# Mutating a minibinder against a Micrococcales thioredoxin family protein

The target is a thioredoxin family protein from Micrococcales.

Target sequence: MDVTVLYFAGCPSWRTTVERVHMAAEQASVPVEVTTLAVETIEEAQRVGFAGSPTVWLEGTDPFGQPDAVPALACRVYATADGMAGSPTVRQLADALRQRAA

Starting binder: GKVEFRAELKNDNLLFIYDEDDKLIMTISLGDDVLPKDENDVEVDFEYEDPEYKLYITLRRDGDELSAEVEAILKEDLQ

Predicted complex (target, then binder):
């Protein structure tokens, strides 16, 4: 499964997110190929629909996507079982990987 | 100690955070899950962590008005 982690350098949680993707892939028994993609300008963010850093794509689709999200060169907030955070949890990523692979 | 940073909410979904020198240090994209849209009087507190700062963010919906307060601690002071 191709996984892309899109990031803005001003929001460094993406390194944690990459680590969590690998952990989630192991837990879900879903082989992954992880690529990182820097989003450096608002024009790039608009072009790809970047809703903030980090964004995770599973086979080119954002499993945490919101229909009303405005593209932004900004930090993204995820709602998790442990509260609001700057990255999805391992559990959230594992669930998304399982759903995509099914 | 904590220092208050100025914050602006734009388009009900972007939080702009400025340091004491009015330098934009962070922009946060808020999702629908951060402030419930079906409540007119709501307050949400959360923490956001960046390499330089730990941020304590309070968001309020008061009728049709959205506001934000941000306090920051430099992460070097947390160690």
């Amino acid at each position: 499964m191709d996984v892309t982690v899109l990031y803005f350098a001003g929001c460094p949680s993406w390194r944690t997110t990459v680590e969590r993707v690998h952990m989630a892939a192991e837990q879900a028994s879903v082989p992954v190929e992880v690529t990182t993609l820097a989003v450096e300008t608002i024009e790039e963010a608009q072009r790809v629909g970047f809703a903030g850093s980090p964004t995770v794509w599973l086979e080119g689709t954002d499993p945490f996507g919101q229909p009303d999200a405005v593209p932004a060169l900004a930090c993204r907030v995820y709602a998790t079982a442990d509260g609001m955070a700057g990255s999805p949890t391992v559990r959230q990523l594992a669930d998304a990987l399982r759903q995509r692979a099914a | 100690g904590k220092v208050e940073f100025r914050a602006e909410l734009k388009n009900d979904n972007l939080l702009f955070i400025y340091d004491e020198d009015d330098k934009l240090i962070m922009t946060i994209s808020l999702g629908d899950d951060v402030l419930p849209k079906d409540e007119n009087d709501v307050e949400v507190d959360f923490e956001y962590e960046d390499p330089e700062y730990k941020l304590y963010i309070t968001l309020r919906r008061d009728g049709d008005e959205l506001s934000a307060e941000v306090e920051a601690i430099l992460k070097e002071d947390l160690q």

All structures and binding effects here are computed, not measured.

## The third strand and its neighbours

Design 1 is M26E+V34M. Against the target, this form is predicted to perform worse than the starting binder, which remains the parent. In the parent, M26 in the third strand rests on target C75, and loop residue V34 on target M84. The mutant cannot be placed reliably, so its contacts are unknown. Putting a charge against a nonpolar surface is a plausible cost, but the two mutations are not separated.

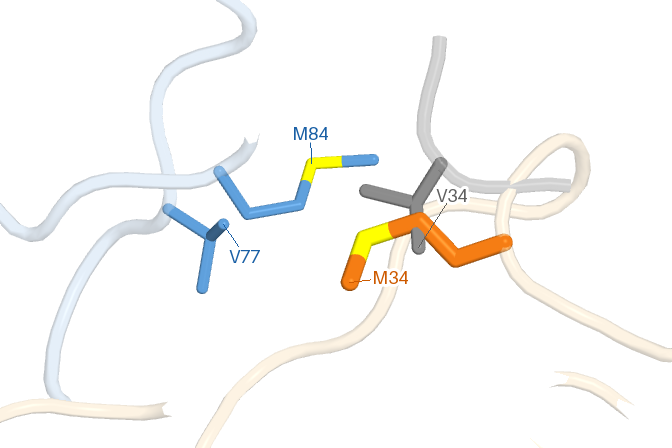
V34M beside target V77 and M84, with the old side chain gray, the new one orange and target residues blue. Each close-up shows one of several predicted models, with close polar atoms joined by dashes; only those that persist from model to model count as bonds in the text.

Design 2 is D32P+Y48M. With this pair included, the binder is expected to outbind the parent, and both carry forward. D32 has a backbone hydrogen bond to target Q66 but sits near the like-charged target D68; proline simply leans on that glutamine. In the fourth strand, Y48 covers target C75, V77 and G86, while M48 keeps only the cysteine. Binder P51 also leaves target P12. Relief of charge repulsion may outweigh the lost packing.

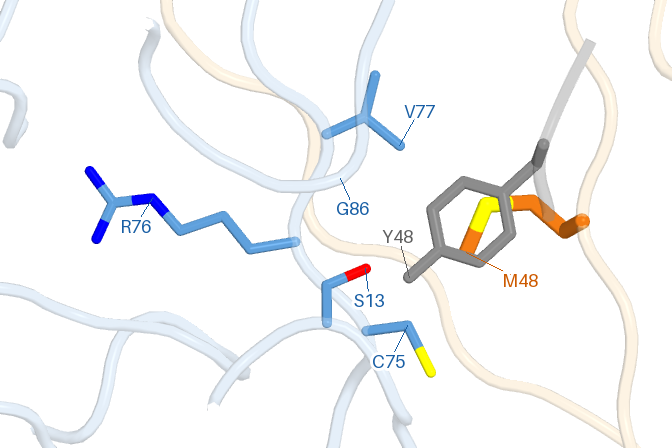
Y48M beside target C75, V77 and G86.

Design 3, S29Y, looks like a wash in the prediction, so serine stays. Tyrosine gains packing against target A51, V70 and A72, and trades a hydrogen bond to the backbone of target A51 for one to target V70. Its backbone still pairs with target C75 but no longer with target V77. The gains and losses may cancel.

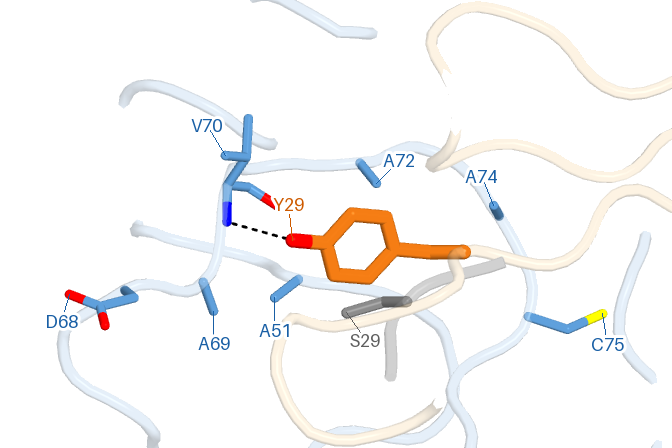
S29Y among target A51, V70, A72 and C75.

Design 4, I28L, performs better than the parent in the model and replaces it. Isoleucine touches only target V77, whereas leucine also reaches target C75. Binder L30 gains target V77 and binder K37 forms a salt bridge with target D68, though M48 loses target C75. Branching farther from the backbone probably helps the side chain span two neighbours on one face of the target strand.

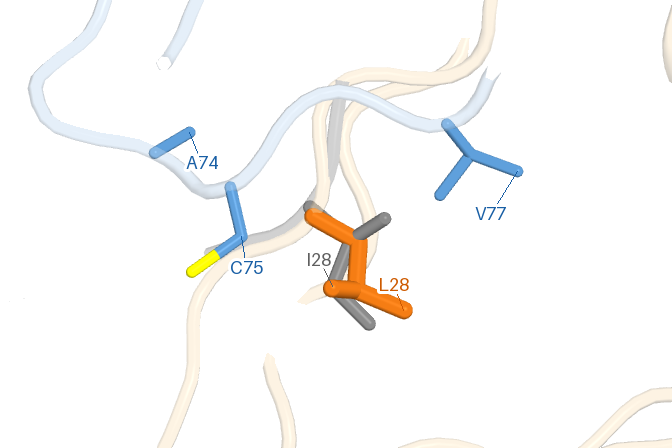
I28L beside target A74, C75 and V77.

## The loop facing target Q66 and R76

Design 5 is G31D. With this mutation alone, the binder is expected to underperform the parent, which stays. Aspartate keeps glycine's backbone hydrogen bond with target V77 and adds contact with target Y78 and A79, but forms no salt bridge. Elsewhere, V34 shifts from target V77 to A79, F46 shifts from target M84 to C75, and K37 loses its salt bridge. An unpaired charge may be unsettling the surrounding packing.

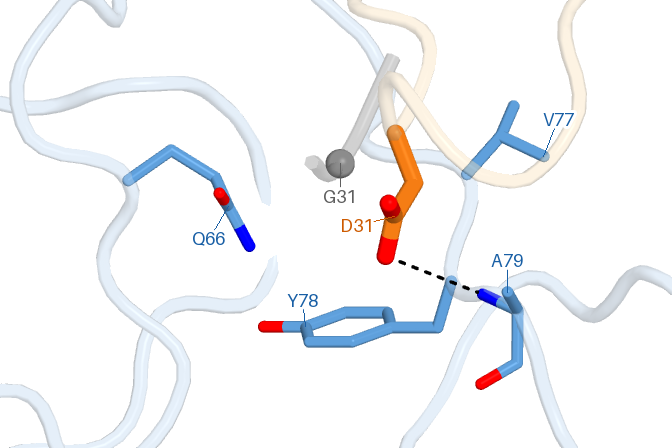
G31D beside target V77, Y78 and A79.

Design 6, G31D+P32K+D50I, looks like a predicted improvement and becomes the parent. This time D31 forms a salt bridge with target R76 and nestles among target Q66, V77 and Y78. K32 replaces proline's packing against target Q66 with a backbone hydrogen bond, while position 50 has no lasting contact before or after. Binder N13, M26 and V34 gain target A69, C75 and A79, respectively. The accompanying mutations apparently let aspartate find a charge partner, perhaps because removing proline frees the loop.

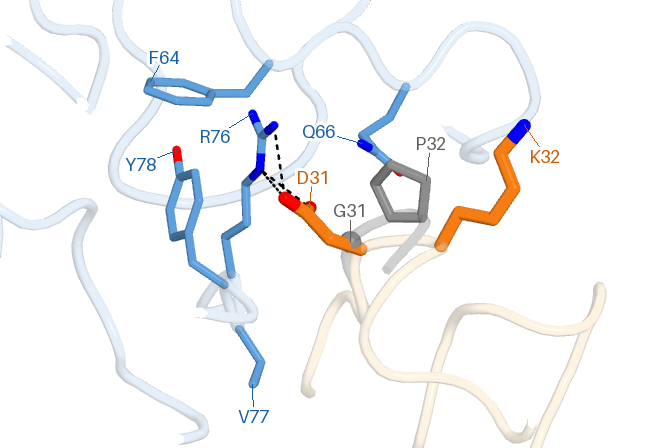
G31D+P32K beside target Q66, R76, V77 and Y78.

Design 7 is E4P+K32P. Against the target, it is predicted to perform far worse than the parent and is dropped. The binder docks differently, and position 32 loses its hydrogen bond to target Q66. Position 4 holds no steady contact in either form, but proline lacks an amide hydrogen and could disrupt the first strand. Since P32 appears in earlier parents, it cannot simply take the blame.

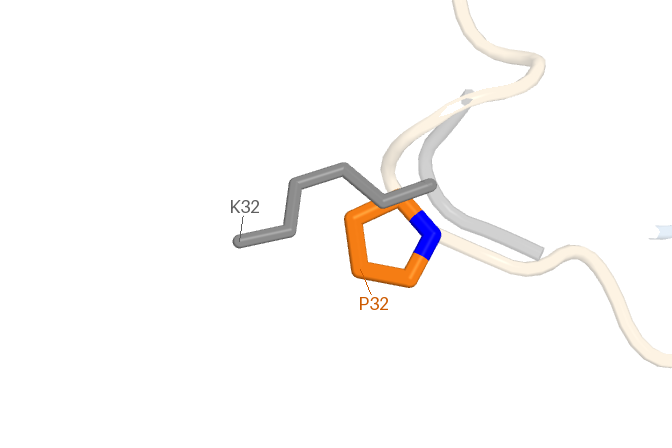
K32P, with the old binder laid onto the new pose and no target residue near enough to draw.

## The patch around target V70

Design 8 is N11A+A72G. With both included, the binder is expected to outbind the parent, and both carry forward. Loop position 11 touches target V70 as either residue, and binder position 72, in the sixth strand, has no persistent contact either way. Binder P51 regains target P12. Nonpolar alanine may suit the valine, but the contacts do little to explain the gain.

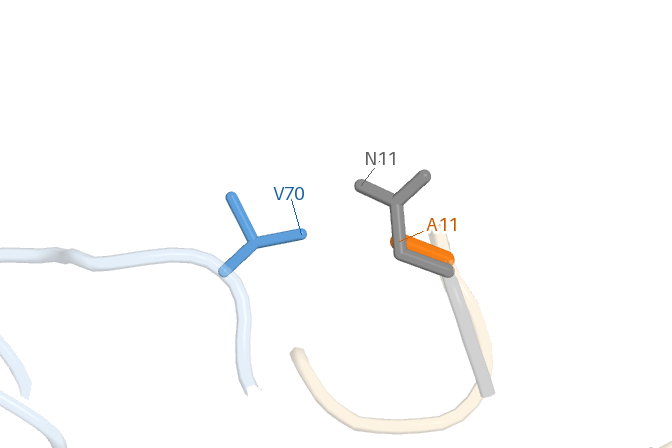
N11A beside target V70.

Design 9, N13L+M48V, looks like a large step backward in the prediction and is discarded. N13, in the second strand, lies against target A69 and hydrogen bonds to the backbone of target V70; leucine does neither. M48 reaches target V77 in this parent, but the shorter valine does not. D31 also loses its salt bridge with target R76. Either mutation could contribute.

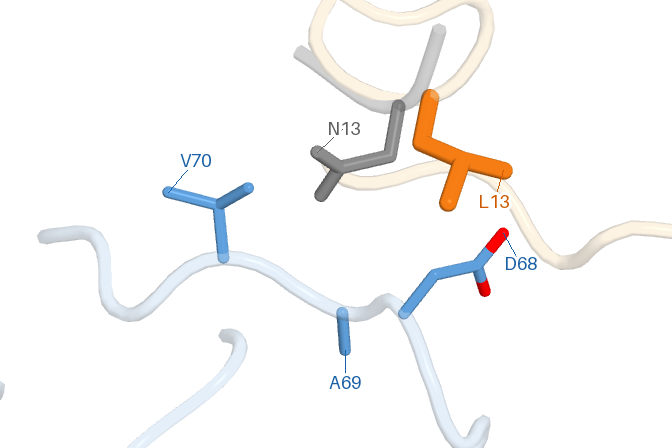
N13L beside target D68, A69 and V70.

Design 10, A11S, is predicted to perform on a par with the parent, so alanine stays. Serine only grazes target V70, and binder P51 slips off target P12. Neither contact seems to matter much here.

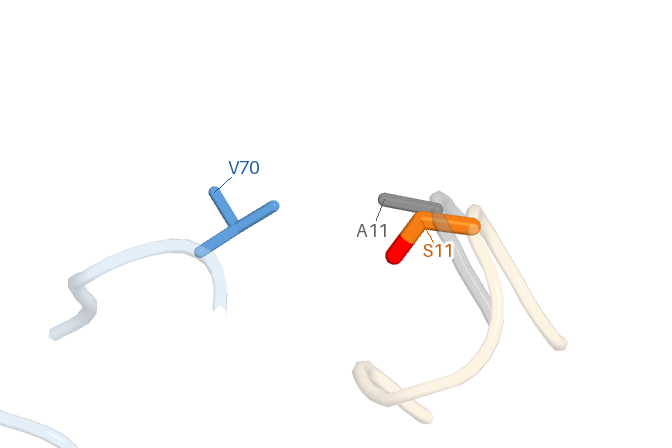
A11S beside target V70.

## Target C75 to A79 and the surrounding loops

Design 11 is L28I+K32E. With this pair, the binder is expected to fall far short of the parent, and neither is kept. The binder takes a different pose, with I28 touching target M84 as well as V77, and E32 lacking lysine's backbone hydrogen bond to target Q66. Glutamate may revive the repulsion from target D68, while isoleucine undoes the mutation favored in design 4.

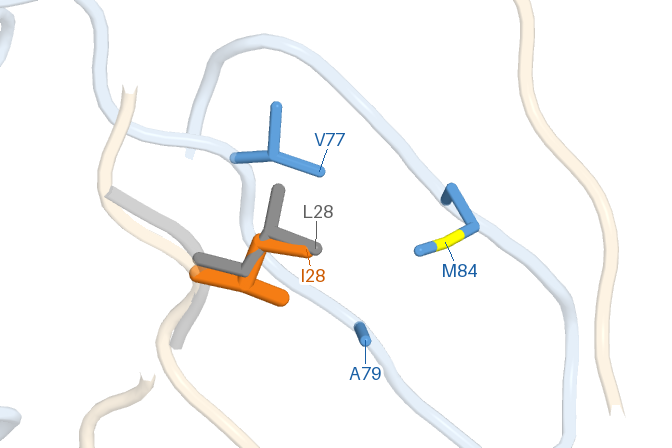
L28I beside target V77, A79 and M84, with the old binder laid onto the new pose.

Design 12, L28I+D31W, looks like a major predicted setback, leaving the parent in place. I28 merely brushes target A74, C75 and V77. Tryptophan spreads over target A51, G65, Q66, A69 and R76 and hydrogen bonds to the backbone of target A51. However, aspartate's salt bridge and backbone pairing disappear, and binder N13 and L14 release target V70. Added bulk seems a poor substitute for those interactions.

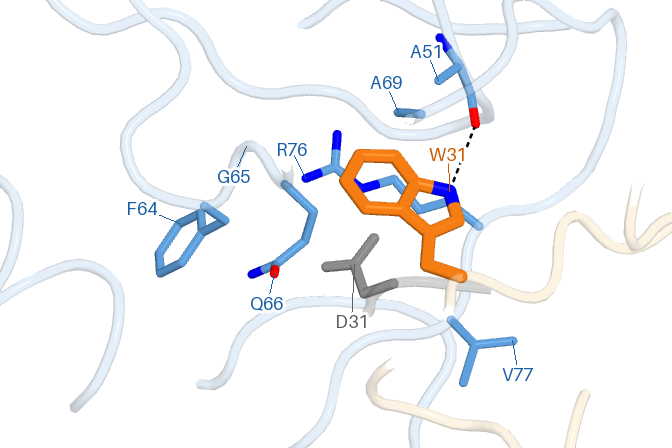
D31W among target A51, Q66, A69, R76 and V77.

Design 13, N13M, performs far worse than the parent in the model and is dropped. Methionine loses both the contact with target A69 and the hydrogen bond to target V70, and D31 again parts from target R76. New contacts, including a salt bridge from K32 to target D68, do not compensate. Together with design 9, this suggests that asparagine's amide helps hold the binder where D31 can meet the arginine.

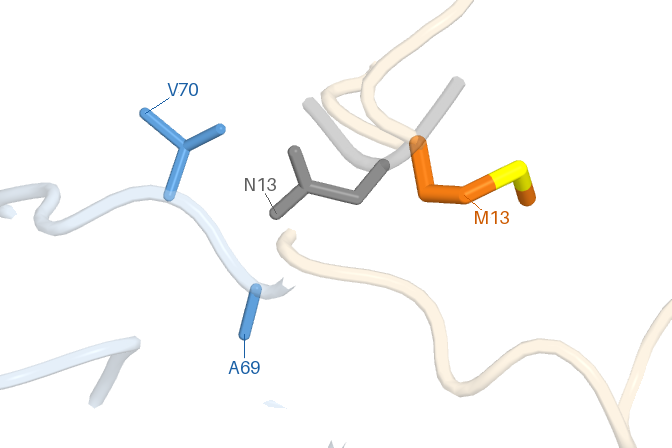
N13M beside target A69 and V70.

Design 14 is S29T+D31A+F46M. With these mutations, the binder is expected to underperform the parent badly, and none is kept. T29 retains serine's hydrogen bonds and adds packing against target A51, G52 and R76. M46 touches target V77 and M84, as phenylalanine does. A31 keeps its backbone pairing but cannot form the salt bridge, and binder T27 loses its backbone hydrogen bond with target C75. These losses are plausible causes, though no mutation is isolated.

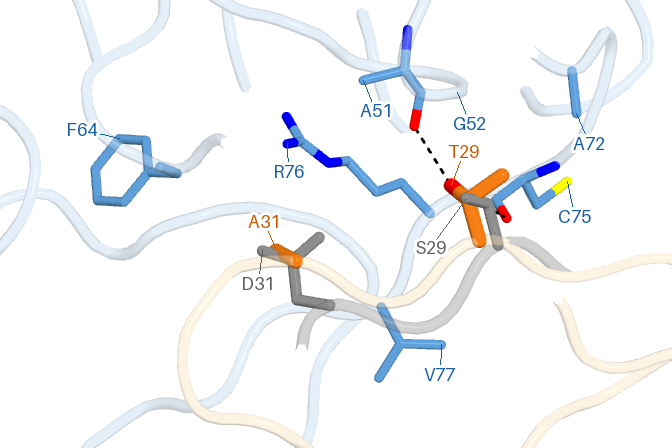
S29T+D31A beside target A51, G52, C75, R76 and V77.

Design 15, D31G, looks like a step backward in the prediction, so aspartate stays. Glycine preserves the backbone hydrogen bond with target V77 but gives up the packing and the salt bridge with target R76. Set beside design 5, this suggests that aspartate helps when its charge is paired.

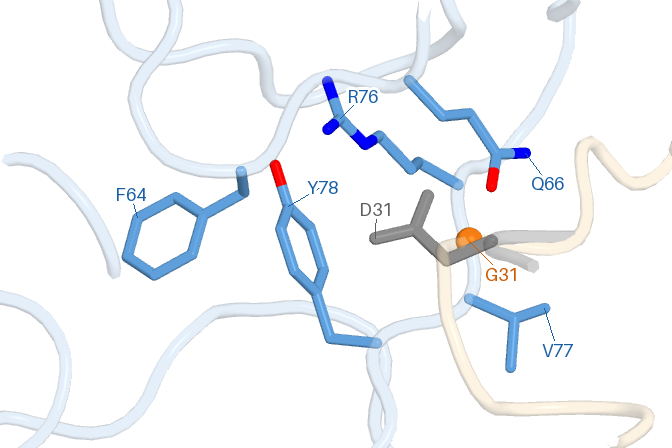
D31G beside target Q66, R76, V77 and Y78.

Design 16 is T27M+L28K+D33I. Against the target, it is predicted to perform far worse than the parent and is discarded. In the parent, T27 rests on target A74 and pairs with target C75, L28 covers target V77, and D33 skims target A79 and M84. No dependable pose emerges for the mutant. Lysine's charge on a hydrophobic patch is a likely problem, but there are no contacts to confirm it.

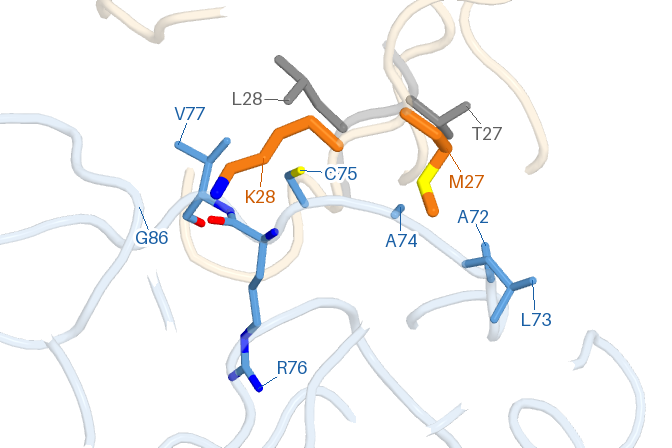
T27M+L28K beside target A74, C75 and V77, with the variant laid onto the parent's pose.

Design 17 is L28F. With it, the binder is expected to outbind the parent, and it carries forward. Leucine in this parent touches only target V77, while phenylalanine covers target C75 too. Binder M48 gains target A85, although F46 leaves target V77 and P51 leaves target P12. The larger ring probably fills the nonpolar space over the target strand more completely.

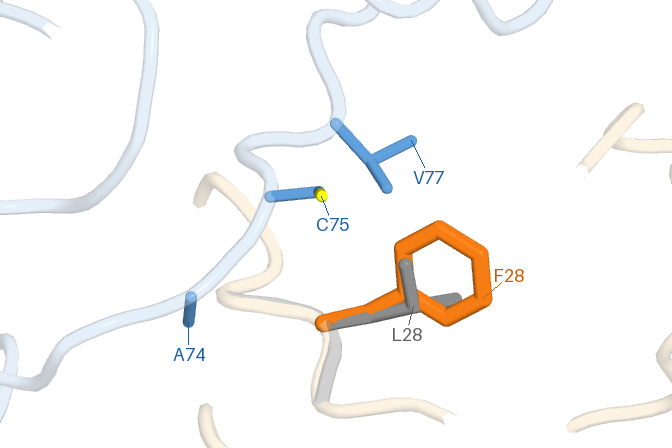
L28F beside target A74, C75 and V77.

Design 18, V34M+F46L, looks like a large predicted step backward and is dropped. M34 keeps target V77 and M84 but loses valine's contact with target A79, while L46 still meets target M84. Farther away, binder A11 and N13 release target V70. Altered side-chain shapes on one side of the interface may shift the binder enough to loosen the other.

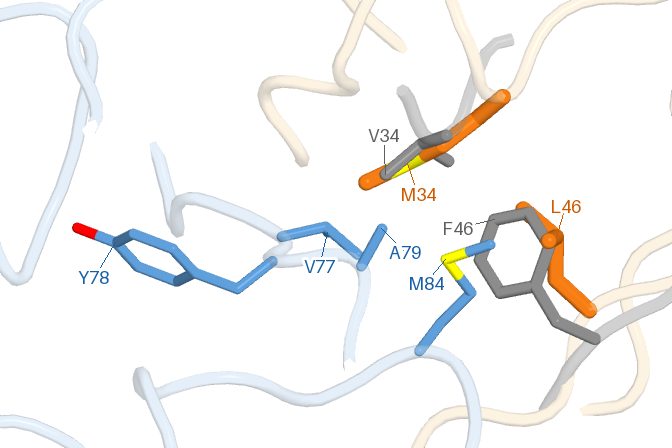
V34M+F46L beside target V77, A79 and M84.

## The whole interface

The best overall is design 17, which differs from the start by N11A+I28F+G31D+D32K+Y48M+D50I+A72G. It is predicted to bind far better than the starting binder, and its interface is modelled with confidence.

Final binder: GKVEFRAELKADNLLFIYDEDDKLIMTFSLDKDVLPKDENDVEVDFEMEIPEYKLYITLRRDGDELSAEVEGILKEDLQ

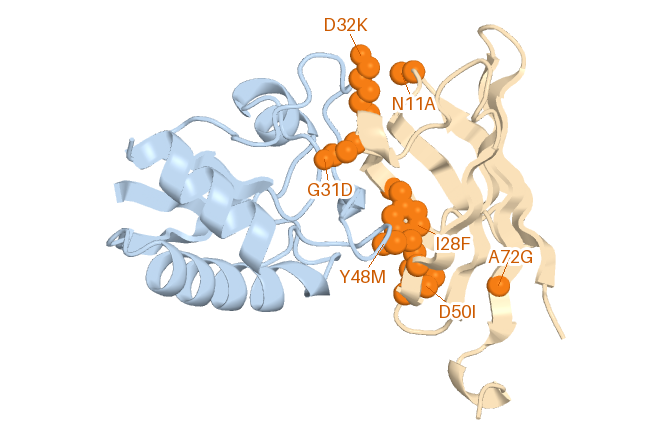
The final complex, with the target pale blue, the binder pale orange and side chains that differ from the start as orange spheres.

The predictions favor a binder whose backbone at positions 27, 29 and 31 pairs with target C75 and V77. Around that pairing they favor hydrophobic side chains: M26, F28 and L30 over those two target residues, and V34, F46 and M48 across target V77, A79, M84 and A85. At position 28, leucine is preferred to isoleucine, and phenylalanine to leucine.

They also favor two polar anchors: asparagine at 13, bonded to the backbone of target V70, and aspartate at 31, provided it reaches target R76. Lysine at 32 is compatible with that arrangement. Position 11 accepts alanine or serine, and position 29 serine or tyrosine.

The predictions disfavor a hydrophobic replacement for N13 and removal of the paired D31. Less certainly, because these mutations come only in combinations, they argue against charge at 26 or 28, an acid at 32, methionine at 34 and proline in the first strand.